A methionine on a strand, with its flexible, greasy side chain, marks the site where this nanobody is modelled on a SiaC family regulatory phosphoprotein domain-containing protein from Ekhidna. All structures and binding outcomes here are computed predictions, and none comes from an assay.

Target: MSENEDVIPSVRFNPSTGLLKIEGRSAMRDVQDFYLPIIEQVKNTTVPTFIVEIKLEHFDTGTMKCLFLLMKELKEKQAMGAMIMVRWFSEAGDEDHRELGEDLESRSDLKFNYVSK

Starting nanobody: QVQLVETGGGSVQAGDSLTLSCAASERISSFNWMGWYRQVPGKEREPVAALLVEEGITNYADSVEGRFTISRDNAKNTMYLRMSSLKPEDTAVYYCAAWRVLASGTGFLYWGQGTQVTVSS

That methionine is the target's Met83. Nearby strands supply Leu19, Thr49 and Ile51, while loops contribute Ser16, Thr17, Thr46 to Pro48, and Lys111. Numbering runs sequentially along each chain, without an antibody scheme. Each step makes one mutation in the current lead, initially the starting nanobody.

## Step 1: Threonine at 32

What does p.Asn32Thr do in the nanobody's CDR1 loop?

Prediction: It destabilizes the complex. Asn32 only grazes the target's Ser16 and Thr17, yet the threonine variant cannot be placed reliably. Branching next to the backbone may disturb the loop.

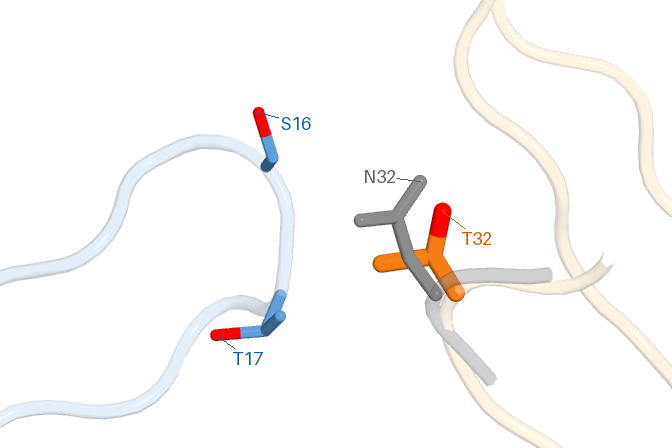
p.Asn32Thr near Ser16 and Thr17, with the old side chain gray, the new one orange and target residues blue. Each close-up shows one of several predicted models, with close polar atoms joined by dashes; some don't hold up in repeat predictions, and the text doesn't count them.

## Step 2: Proline at 32

How does p.Asn32Pro fare?

Prediction: Binding stays about level. Proline rests against the target's Ser16, and the nanobody's Trp99 reaches the target's Thr46, but the current lead keeps asparagine.

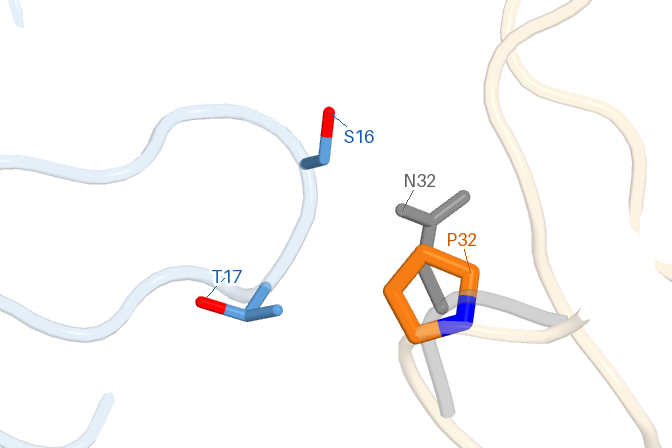
p.Asn32Pro beside the target's Ser16 and Thr17.

## Step 3: Tryptophan at 59

What follows from p.Asn59Trp in CDR2?

Prediction: Binding gets a large boost, and this becomes the current lead. Asn59 hydrogen-bonds to the target's Thr49 and touches Met83 and Met85. Tryptophan keeps Met83 and instead hydrogen-bonds to the Ile84 backbone. The nanobody's Trp33 takes over the Thr49 bond and, along with Ala50, meets Met83. A broad ring with its own hydrogen-bond donor plausibly suits this greasy strand.

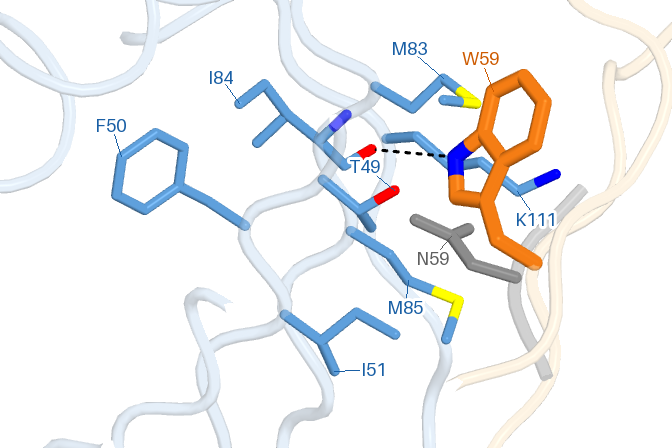
p.Asn59Trp with the target's Thr49, Met83, Ile84 and Met85.

## Step 4: Leucine at 99

What is the effect of p.Trp99Leu in CDR3?

Prediction: The complex is strongly destabilized. Trp99 covers the target's Thr46, Val47 and Pro48 and hydrogen-bonds to the Ser16 backbone. With leucine, probably too small to span this surface, no dependable pose emerges.

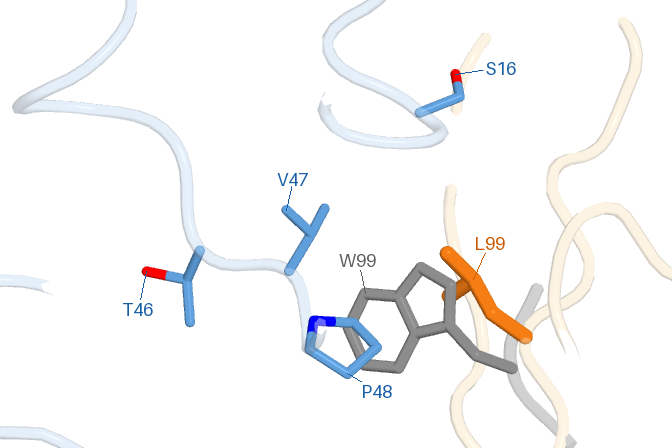
p.Trp99Leu with the target's Ser16, Thr46, Val47 and Pro48.

## Step 5: Proline at 32, with Trp59

What does p.Asn32Pro do in this background?

Prediction: It stabilizes the complex and joins the current lead. Both residues touch the target's Ser16, while the nanobody's Ala50 leaves Met83 and its Trp99 loses the Ser16 hydrogen bond. These contacts don't explain the gain. Proline may stiffen CDR1 in a way that pays off only alongside Trp59.

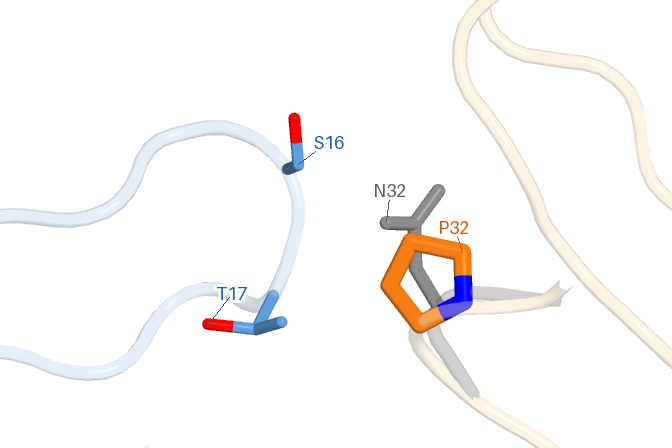
p.Asn32Pro near the target's Ser16 and Thr17.

## Step 6: Tryptophan at 52

How does the complex respond to p.Leu52Trp in CDR2?

Prediction: Binding diminishes sharply. Leu52 nestles among the target's Thr17, Leu19 and Ile51. Tryptophan leaves the pose uncertain, which suggests too little room for its rings.

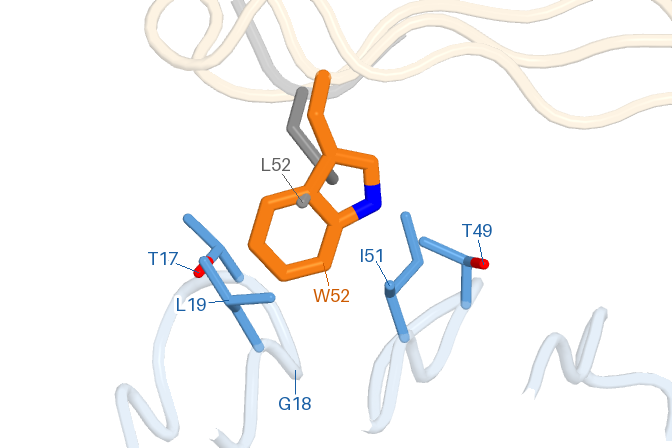
p.Leu52Trp among the target's Thr17, Leu19 and Ile51.

## Step 7: Methionine at 52

What about p.Leu52Met?

Prediction: This mutation destabilizes the complex. Methionine meets the same target residues, Thr17, Leu19 and Ile51, so the contacts offer no explanation. Leucine's compact, less flexible shape may fit more snugly.

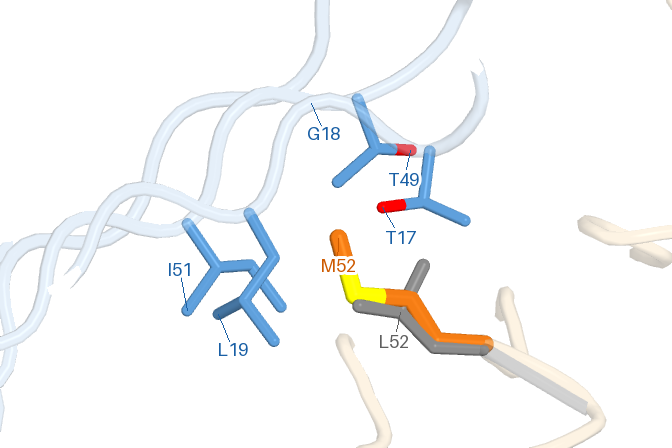
p.Leu52Met with the target's Thr17, Leu19 and Ile51.

## Step 8: Phenylalanine at 57

Where does p.Ile57Phe, also in CDR2, take the design?

Prediction: It diminishes binding. Phenylalanine keeps isoleucine's contacts with the target's Leu19 and Ile51 and extends to Glu53 and Arg87. However, in CDR3, Trp99 loses the target's Thr46 and Val101 loses Ser16. The bulkier ring may shift the whole nanobody.

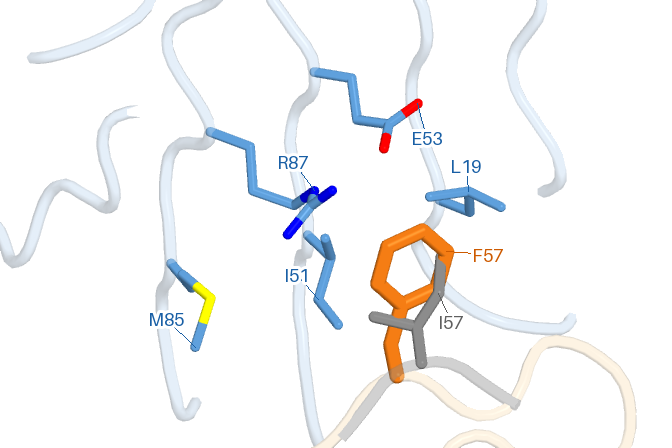
p.Ile57Phe with the target's Leu19, Ile51, Glu53 and Arg87.

## Step 9: Glutamate at 29

Does p.Ser29Glu in CDR1 matter?

Prediction: Stability is essentially unchanged, and serine stays. Neither residue makes lasting contact with the target, so the added charge has no evident partner.

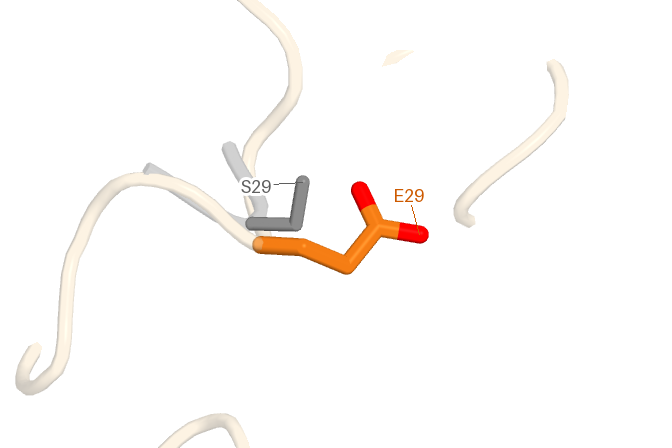
p.Ser29Glu, with no target residue close enough to draw.

## Step 10: Methionine at 55

What comes of p.Glu55Met in CDR2?

Prediction: It greatly destabilizes the complex. Glu55 leans on the target's Leu19, seemingly a good neighbour for methionine, yet the variant has no trustworthy placement. The acidic group may matter in ways that contact doesn't reveal.

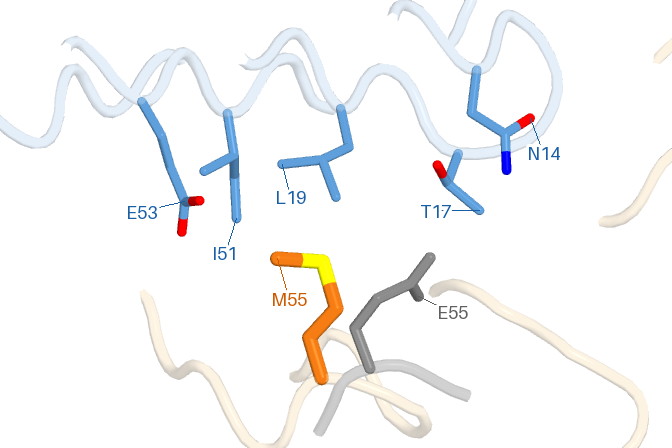
p.Glu55Met near the target's Asn14, Thr17 and Leu19.

## Step 11: Isoleucine at 58

How does p.Thr58Ile in CDR2 compare?

Prediction: Binding hardly moves, so threonine remains. Either residue merely brushes the target's Met85, apparently too lightly for extra hydrophobicity to count.

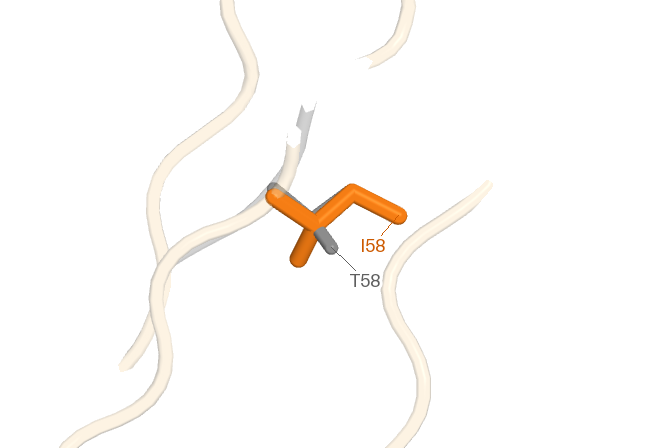
p.Thr58Ile, with no target residue near enough to show.

## Step 12: Aspartate at 55

What happens with p.Glu55Asp?

Prediction: The complex is about as stable as before, and glutamate is retained. The shorter aspartate still touches the target's Leu19. Set beside methionine, this suggests that charge or polarity matters more than length.

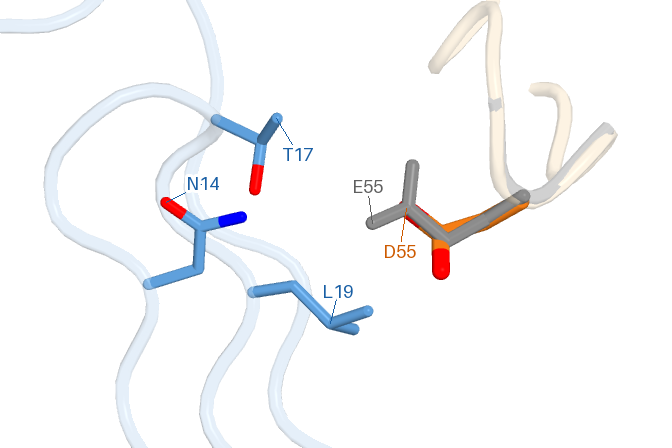
p.Glu55Asp beside the target's Asn14, Thr17 and Leu19.

## Step 13: Threonine at 57

What does p.Ile57Thr bring?

Prediction: Binding is greatly diminished. Threonine still touches the target's Leu19 and Ile51. The nanobody even gains a hydrogen bond from Glu54 to Asn14, a salt bridge from Glu55 to Lys21 and a contact from Trp59 to Met85, though its Val101 leaves Ser16. Putting a hydroxyl against hydrophobic side chains probably costs more than these additions return.

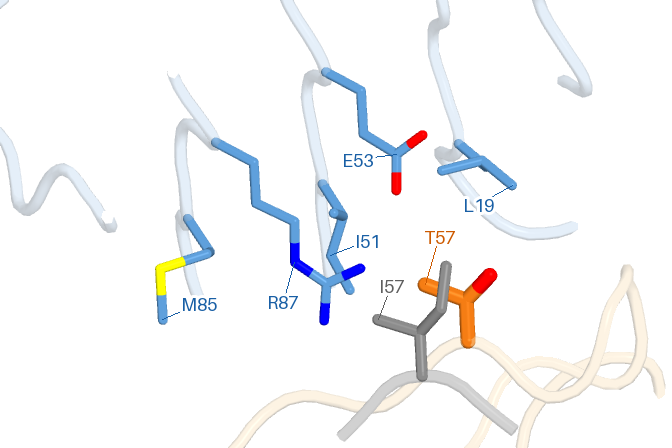
p.Ile57Thr against the target's Leu19 and Ile51.

## Step 14: Tyrosine at 32

How does p.Pro32Tyr play out?

Prediction: Stability falls steeply. Proline sits against the target's Ser16, whereas tyrosine yields no convincing pose. It may crowd that target loop while also removing proline's restraint on the backbone.

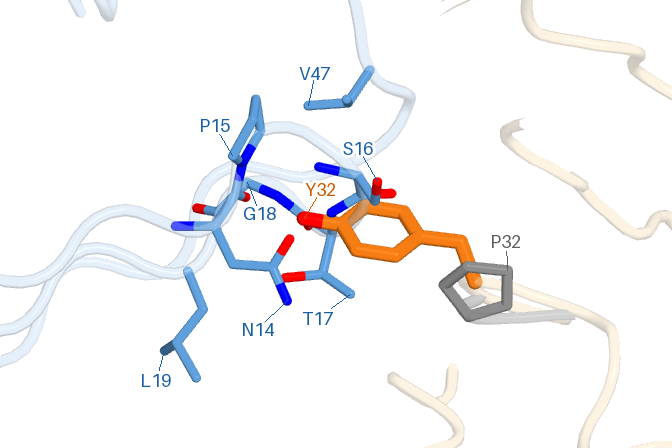
p.Pro32Tyr laid onto the earlier design's pose, near the target's Ser16 and Thr17.

## Step 15: Valine at 33

What results from p.Trp33Val in CDR1?

Prediction: It boosts binding and is carried into the current lead. Valine keeps the target's Pro48 and adds Thr17, giving up tryptophan's Met83 contact and Thr49 hydrogen bond. The nanobody's Val101 loses Ser16, but its Ala50 now reaches Met83, Leu52 reaches Thr49 and Trp59 reaches Ile51. The smaller side chain seems to let CDR2 settle closer.

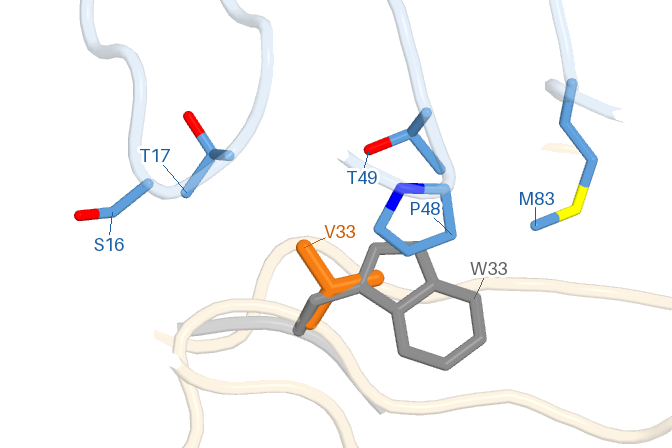
p.Trp33Val with the target's Thr17, Pro48, Thr49 and Met83.

## Step 16: Isoleucine at 99

What does p.Trp99Ile do?

Prediction: The complex is heavily destabilized. Tryptophan lies across the target's Thr46, Val47 and Pro48, while the isoleucine variant finds no reliable position. With the Ser16 hydrogen bond already gone, the ring's breadth is the likelier requirement.

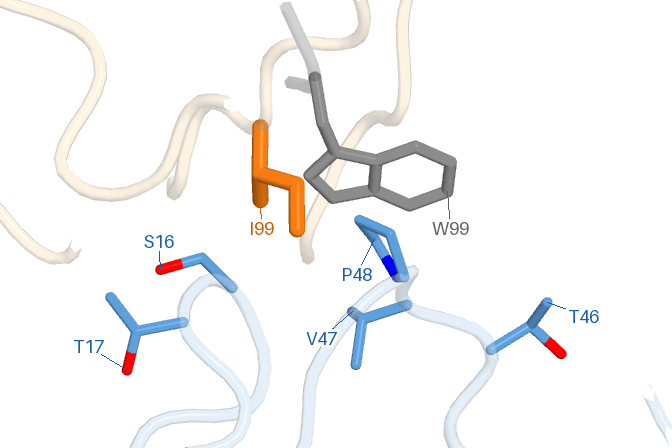
p.Trp99Ile near the target's Thr46, Val47 and Pro48.

## Step 17: Leucine at 57

How does p.Ile57Leu compare?

Prediction: Binding is comparable, and isoleucine stays. Ile57 now touches only the target's Leu19. Leucine adds Ile51, but the nanobody's Trp59 loses that same contact, an apparently even trade.

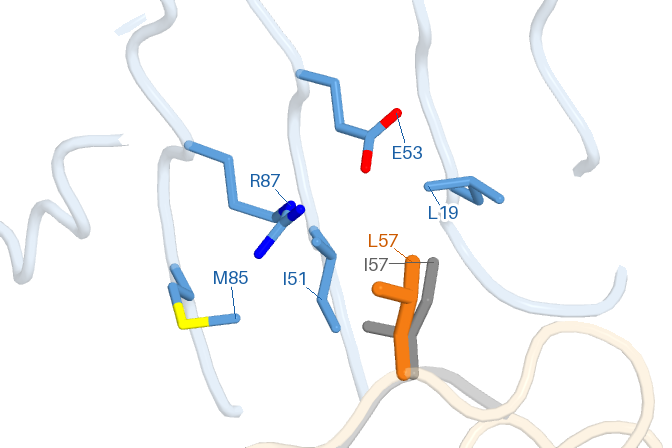
p.Ile57Leu with the target's Leu19 and Ile51.

## What this target wants

The best design carries p.Asn32Pro/p.Trp33Val/p.Asn59Trp. It is predicted to bind far better than the starting nanobody, with a confidently modelled interface.

Final nanobody: QVQLVETGGGSVQAGDSLTLSCAASERISSFPVMGWYRQVPGKEREPVAALLVEEGITWYADSVEGRFTISRDNAKNTMYLRMSSLKPEDTAVYYCAAWRVLASGTGFLYWGQGTQVTVSS

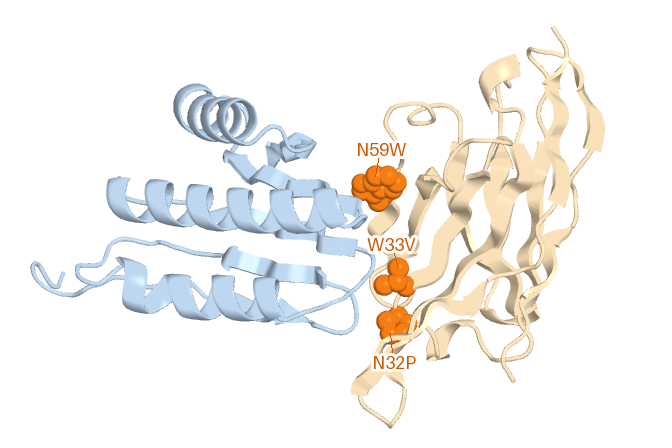
The whole final complex, target pale blue and nanobody pale orange, with side chains that differ from the start as orange spheres.

The predictions favor tryptophan at two nanobody positions: 59, against the target's Ile51, Met83 and Ile84 backbone, and 99, across Thr46 to Pro48. Over the target's Leu19, they favor medium, branched hydrophobic side chains, namely leucine at 52 and isoleucine or leucine at 57, with an acidic residue at 55. In CDR1, once Trp59 is present, they favor compact residues: Pro32 against the target's Ser16, and Val33 against Thr17 and Pro48.

The nanobody's framework also contributes, though no step tests it. Its Pro47 touches the target's Met83, while its Asp62 and Glu65 form salt bridges with Lys111, which also hydrogen-bonds to the nanobody's Tyr60 backbone. The mutations tried at nanobody positions 29 and 58 make little difference.

The predictions argue against aromatic rings at 32, 52 and 57, threonine at 32 or 57, methionine at 52 or 55, and smaller aliphatic replacements for Trp99. Throughout, a side chain's fit appears to matter more than how many contacts it adds.